User: The target is the mitochondrial medium-chain acyl-CoA ligase ACSF2 from Bombus vosnesenskii. Where does this 87-residue minibinder sit on it?

Target sequence: MIHFDYYVLYCNTCMLLYQVDIQTGKHYTCKDILEKSTILSVALRNYGIKVEDRISVAAENHPHYVVSICSTLFIGAIFAPLNPAYTEREFTHMLEIYQPRVLFASRRTENILAKIASTVSWNMKLIELDDKPLDGNIIT

Starting binder: GNGEGEKYIVEAKAKDGNGRIRKLKIEYVPALGALRILFEFESEEKQQKFLEKLIEKLFKIVNEFDKEEIIKLAKELKEIYEEIINS

Backbone model:
């Protein structure tokens, strides 16, 4: 019998992330975070996020913040956090430097960031984290 | 980059169970708070173990996502990567 070594490369720059079956869970265990982050990372990829793109998060510490970070890192994109306590001027300044393709916001930051997002010159998607399930539909 | 663009890079190379070299690269720009992690594994199982460790470390530092904690994270992830590849 001829044995072939099946060489498979699992990396976030060279191959598609596989999908994981969605399970309902209300507690944030490491397994729950992994599943949600994998699903969101696939959604980000399907939206067109590339390894050179930046993704920013301006949110206070809450359950969905970690998922937004992990989903960005899983696909090799650049995670660039923003202080949720920034003023409008500080947000505007940092966003012009980062020019992220996706900006995650919390209830605290959503109104300020929506105002700024209406003025930016690049294609930026603003996504609110607090009241939506962290699944592939949060981006669509 | 220049002085405003200081960049920390942590790299690992490790030989997998098939004798192939796998790489980890972590890039961090403190002035921007920008972080990127690039990784390679020989199997889905090893990749999943690494991602679980990454989640654990990020959860620990989520309230203190500053320069010292991110550099510590990068050094710890290098050790974890090497351990997983060699397992």
């Amino acid at each position: 019998m001829i044995h072939f070594d099946y060489y498979v490369l699992y990396c976030n720059t060279c191959m598609l992330l596989y999908q994981v079956d969605i399970q309902t869970g209300k507690h944030y265990t490491c397994k729950d975070i992994l599943e949600k982050s994998t699903i969101l990372s696939v959604a980000l990829r399907n939206y067109g996020i590339k390894v050179e793109d930046r993704i920013s998060v301006a949110a206070e510490n809450h359950p969905h913040y970690v998922v937004s970070i992990c989903s960005t890192l899983f696909i090799g994109a650049i995670f660039a956090p923003l202080n949720p306590a920034y003023t409008e001027r500080e947000f505007t300044h940092m966003l012009e430097i980062y020019q992220p393709r996706v900006l995650f916001a919390s209830r605290r930051t959503e109104n300020i960031l929506a105002k700024i997002a209406s003025t930016v010159s690049w294609n930026m998607k603003l996504i609110e984290l607090d009241d939506k399930p962290l699944d592939g539909n949060i981006i669509t | 980059g220049n002085g405003e663009g200081e960049k920390y890079i942590v790299e690992a190379k490790a030989k997998d169970g098939n004798g192939r070299i796998r790489k980890l690269k972590i890039e961090y720009v403190p002035a921007l708070g920008a972080l990127r992690i690039l990784f390679e594994f020989e199997s889905e199982e090893k990749q999943q173990k690494f991602l679980e460790k990454l989640i654990e470390k990020l959860f620990k530092i989520v309230n203190e996502f500053d320069k010292e904690e991110i550099i510590k994270l990068a050094k710890e992830l290098k050790e974890i990567y090497e351990e997983i590849i060699n397992s």

Expert: The site combines target helices bearing C30, I33, L34, L73 and F74 with a strand running from I78 to P81. The binder's third strand pairs with the backbone of target F79, while its first helix and the following loop cover nearby hydrophobic side chains. All structures and binding effects here are computed, not measured.

User: With the starting binder as the current lead, what does F39T+S43I do?

Expert: It is predicted to impair binding. Binder F39 rests against target N12, and binder S43 grazes target Y10. Neither replacement keeps a steady contact, and the binder shifts position. Either mutation could be responsible.

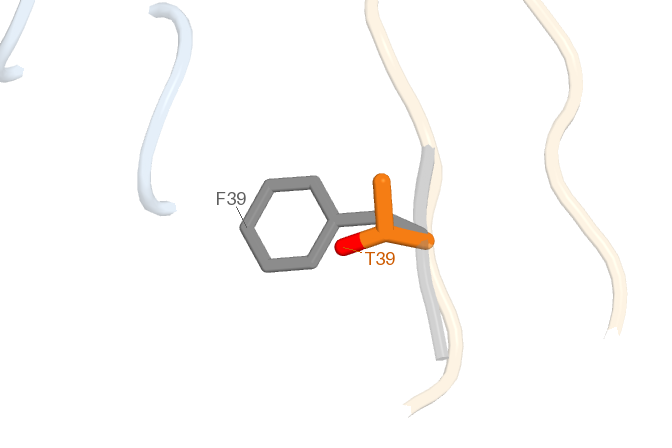
F39T, with the old binder overlaid on the new pose, the old side chain gray and the new one orange; target residues, otherwise blue, are too distant to appear. Throughout, dashed lines are the polar contacts of just the one model drawn; the text goes by what most predictions agree on, which may be fewer bonds.

User: What about L38M+F39M?

Expert: This mutant is predicted to bind more weakly. Binder position 38 loses its contact with target G76, and M39 only brushes target M1 and L73 instead of resting on N12. The binder moves, and its R36 trades a hydrogen bond to target V51 for a salt bridge with target E52, apparently too little compensation for the lost packing.

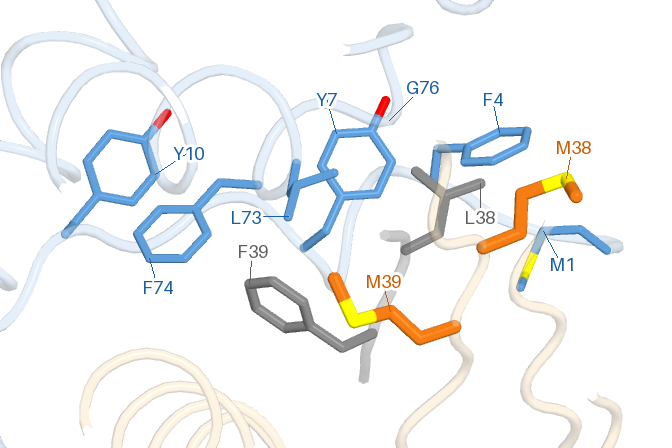
L38M+F39M, with target residues including M1, L73, F74 and G76.

User: How does R36L+F65V fare?

Expert: It is predicted to impair binding severely. In the current lead, binder R36 hydrogen-bonds to the backbone of target V51 and lies along G76, A77 and I78, while binder F65 meets target F79 and P81. The mutations remove a hydrogen-bond donor and an aromatic ring, but the mutant cannot be placed reliably, and this pair does not separate their effects.

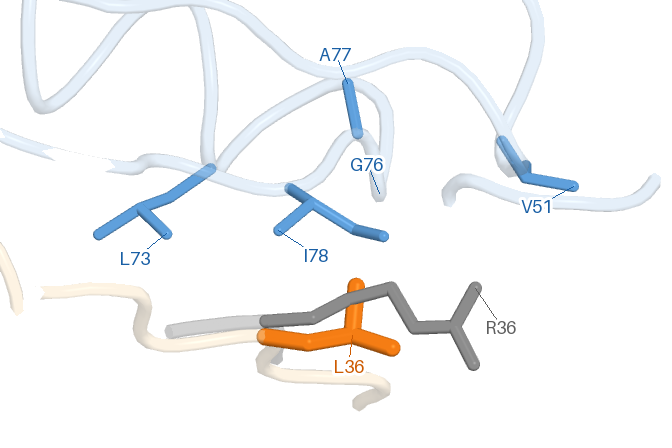
R36L overlaid on the earlier pose, beside target V51, G76, A77 and I78.

User: And L51I?

Expert: The mutant is predicted to bind far more weakly. L51, in the binder's first helix, sits against target L34 and F74. Isoleucine is equally hydrophobic but branches next to the backbone, which may suit this helical position poorly. No dependable complex is available to check that.

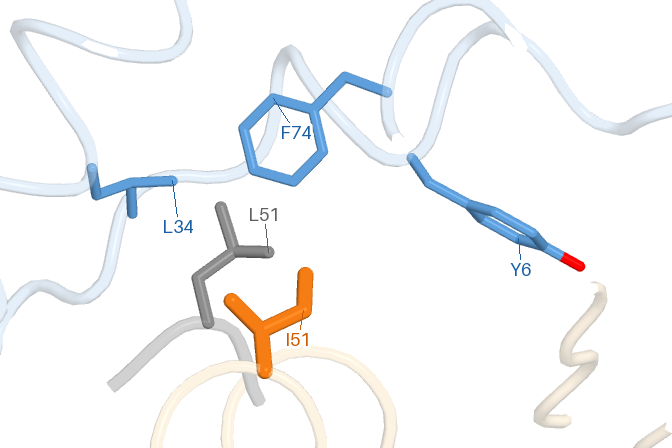
L51I with target Y6, L34 and F74.

User: What happens with F39I+E44R?

Expert: Together they are predicted to impair binding greatly. They replace the binder ring that meets target N12 and reverse the charge beside target Y10 and Y18. The resulting arrangement is uncertain, so neither new contacts nor individual blame can be assigned.

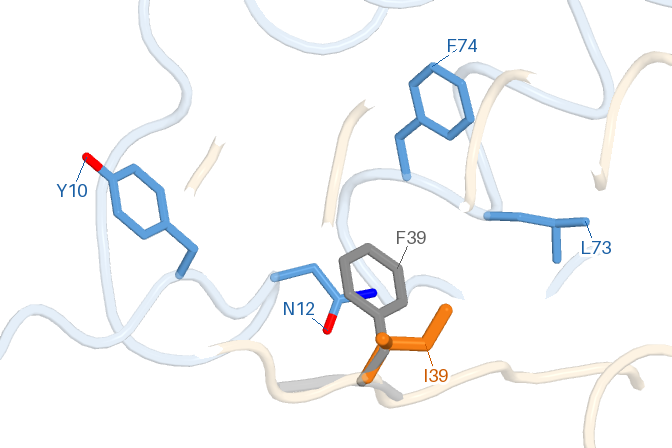
F39I superimposed on the earlier pose, near target Y10, N12, L73 and F74.

User: How does L32M+L51M compare?

Expert: It is predicted to leave binding about the same, so the current lead stays. Like the leucines, binder M32 contacts target Y98, keeping the backbone hydrogen bond, and binder M51 contacts target L34 and F74. Flexible, nonpolar methionine seems an adequate substitute, although the binder shifts and its R36 loses the hydrogen bond to target V51.

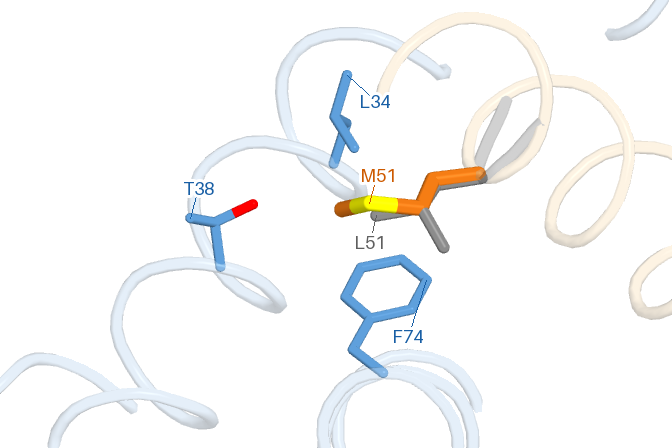
L51M with target L34, T38 and F74, the old binder overlaid on the new pose.

User: What does A34V+Q48I do?

Expert: This mutant is predicted to bind much more weakly, with no reliable placement. Binder A34 lightly touches target I78, F79 and A80, and binder Q48 leans on target L34. Valine might crowd the paired strands, or isoleucine might fit the helix badly.

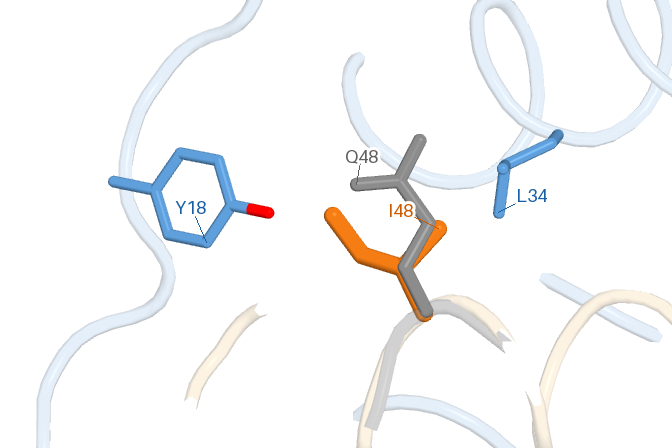
Q48I set on the earlier pose, with target Y18 and L34.

User: And R20K+L32E?

Expert: The pair is predicted to impair binding sharply, leaving the new contacts uncertain. Binder R20 has no stable target partner, whereas binder L32 lies against target Y98. Putting a charge against that ring is a plausible cause, though an effect of R20K cannot be excluded.

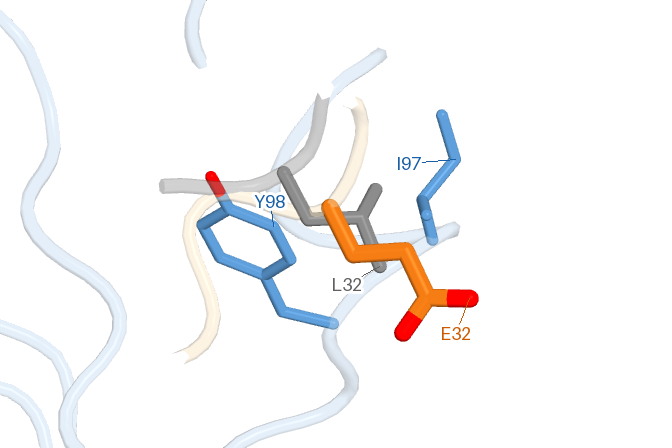
L32E overlaid on the earlier pose, beside target I97 and Y98.

User: What is the effect of G33I?

Expert: It is predicted to impair binding severely. G33, in the binder's third strand, skims target F79, A80, P81 and Y98. No trustworthy complex emerges with isoleucine, but glycine's lack of a side chain probably permits a close approach that bulk would block.

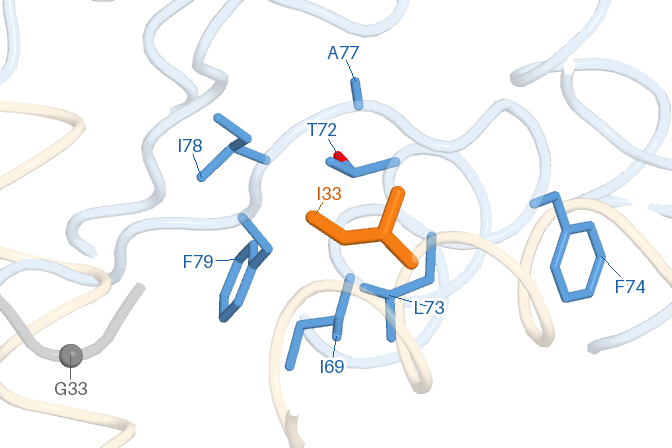
G33I placed on the earlier pose, among target residues including L73, I78 and F79.

User: What about R36L alone?

Expert: The mutant is predicted to bind far more weakly, so this mutation needs no help from F65V to do harm. Its placement is unresolved, but leucine's side chain cannot donate the hydrogen bond to target V51. Since L32M+L51M loses that bond at little cost, arginine's long reach across target G76, A77 and I78 may matter too.

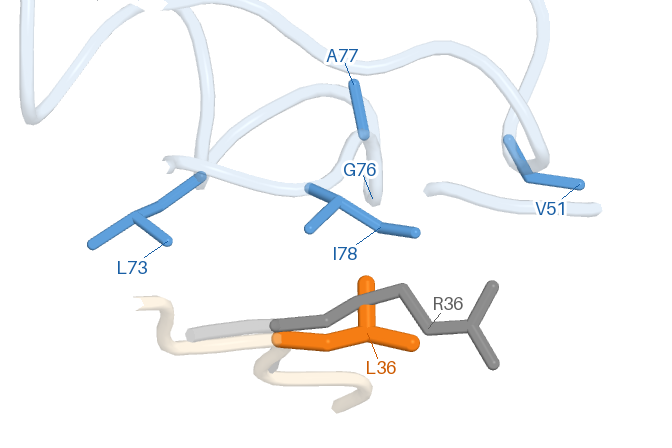
R36L on the earlier pose, with target V51, L73, G76, A77 and I78.

User: How does I37Y fare?

Expert: It is predicted to impair binding greatly. Binder I37 presses against target L73 and makes a backbone hydrogen bond with target N12. Tyrosine may be too large or polar for that space, though there is no reliable structure to show it.

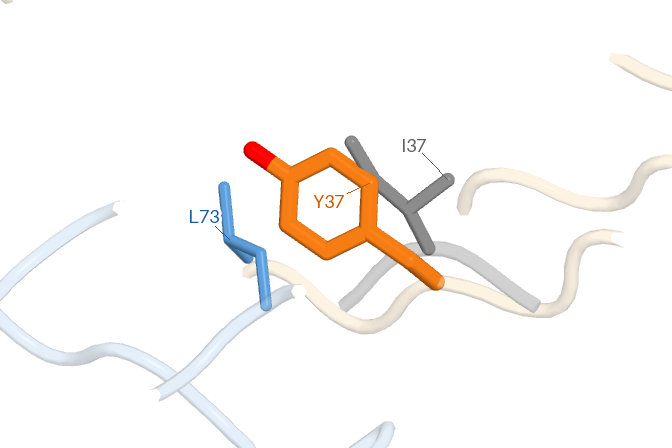
I37Y superimposed on the earlier pose, next to target L73.

User: And F39G?

Expert: This mutant is predicted to bind much more weakly and has no well-defined docking position. Glycine removes the binder side chain that meets target N12 and may loosen the strand. Every mutant replacing F39 fares worse, but only this one isolates the position.

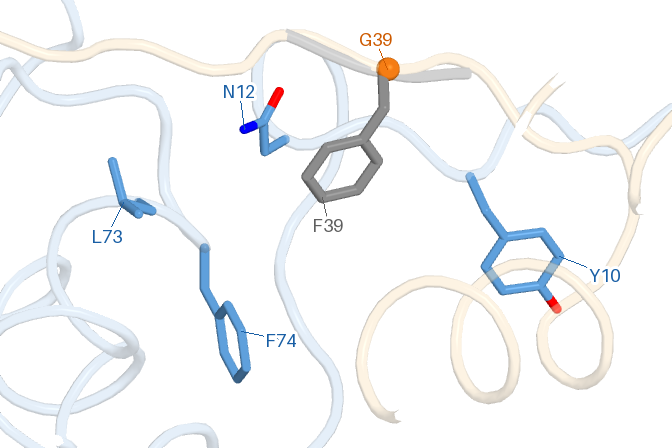
F39G set on the earlier pose, with target Y10, N12, L73 and F74.

User: What happens with F59M+E69K?

Expert: It is predicted to improve binding and becomes the current lead. Binder F59 only grazes target V66, whereas M59 settles against target I33, perhaps because a flexible chain fits where a rigid ring cannot. Binder E52 loses its contact with target L34. Binder position 69 has no steady target contact before or after, but its charge reversal could act indirectly, so the credit belongs to the pair.

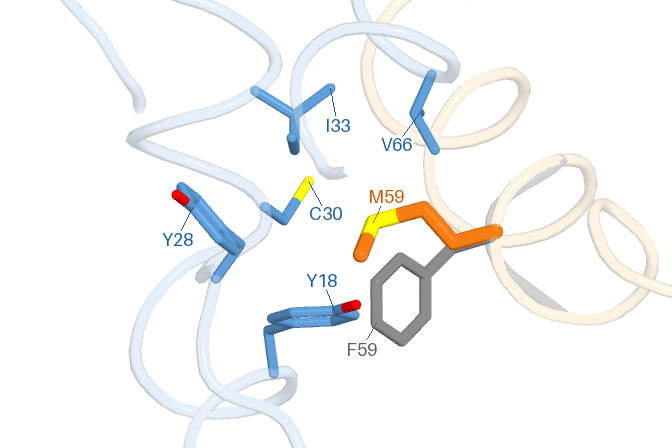
F59M with target Y18, Y28, C30, I33 and V66, the old binder overlaid on the new pose.

User: What does E64I do on that background?

Expert: The mutant is predicted to bind more tightly and takes over as the current lead. In the binder's loop, E64 has no lasting target contact, while I64 lightly touches target Y65, I69, F79 and P81. A nonpolar side chain probably suits this hydrophobic patch better than a carboxylate. As the binder shifts, its F39, E52 and F65 gain contacts with target F74, L34 and L82, respectively, and its V62 leaves target Y65 and V66.

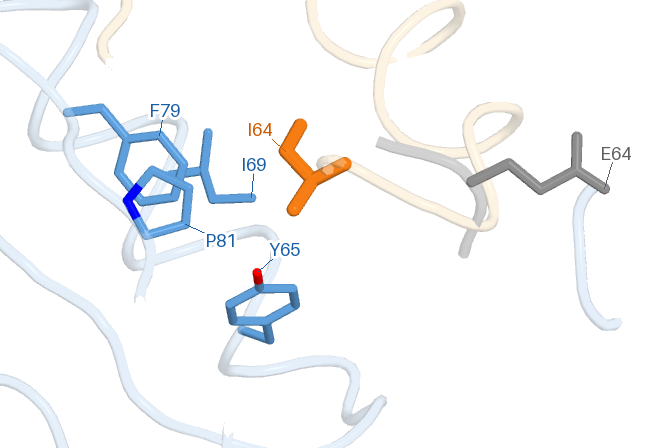
E64I with target Y65, I69, F79 and P81, the old binder superimposed on the new pose.

User: How about L51Q?

Expert: It is predicted to improve binding, so it joins the current lead. Binder Q51 keeps leucine's contact with target F74 but gives up L34, while binder L54 gains a contact with target L73. Glutamine, like leucine and methionine, lacks isoleucine's branch beside the backbone, suggesting that shape matters more than hydrophobicity here. The contacts only partly explain the gain.

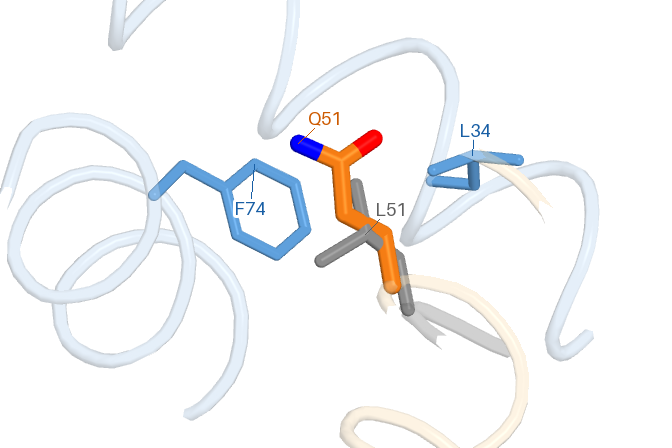
L51Q beside target L34 and F74.

User: And L35F?

Expert: It is predicted to leave binding essentially unchanged and is not carried forward. Binder F35 retains the contact with target L73 and the backbone hydrogen bond to F79, and adds packing against F79. Binder A34 gains a contact with target A80 while binder R36 loses one with target A77, so the changes may offset each other.

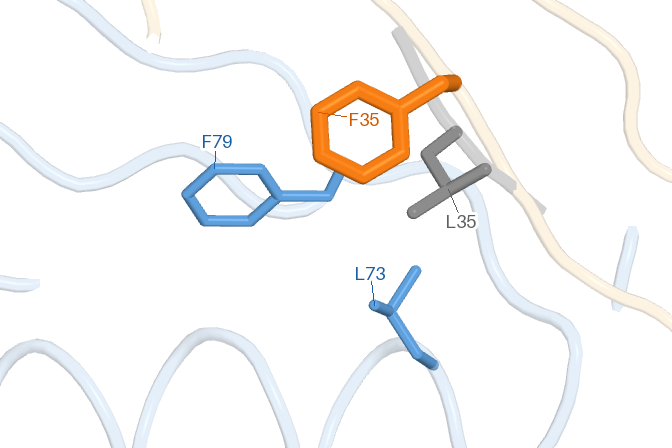
L35F with target L73 and F79.

User: Which design comes out best overall?

Expert: The L51Q+F59M+E64I+E69K mutant, which is predicted to bind far more tightly than the starting binder, with a confidently modelled interface.

Its sequence is: GNGEGEKYIVEAKAKDGNGRIRKLKIEYVPALGALRILFEFESEEKQQKFQEKLIEKLMKIVNIFDKEKIIKLAKELKEIYEEIINS

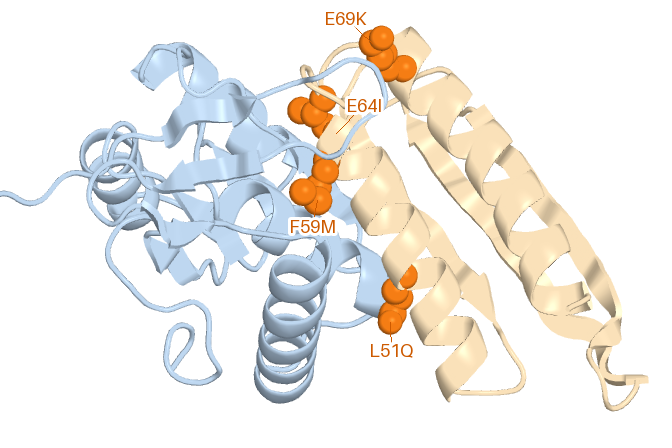
The whole final complex, with the target pale blue, the binder pale orange and side chains that differ from the start as orange spheres.

User: What does this target want from a binder?

Expert: The predictions favor a closely fitting strand flanked by mostly nonpolar packing. In and beside the binder's strand, that means leucine or methionine at 32 against target Y98, glycine at 33, leucine or phenylalanine at 35 pairing with target F79, arginine at 36 reaching target V51, and isoleucine at 37 against target L73. They also favor keeping binder L38 and F39, although F39 has no steady target contact in the final complex.

In the binder's helix, they favor Q51, L54 and I55 around target F74, plus M59, introduced alongside K69, which ends up against target L17 and C30. In the following loop, hydrophobic I64 and F65 cover target P81.

The predictions argue most clearly against bulk at binder position 33, leucine at 36, tyrosine at 37, glycine at 39 and isoleucine at 51. A negative charge at 32 is also suspect, though that evidence comes from a double mutant.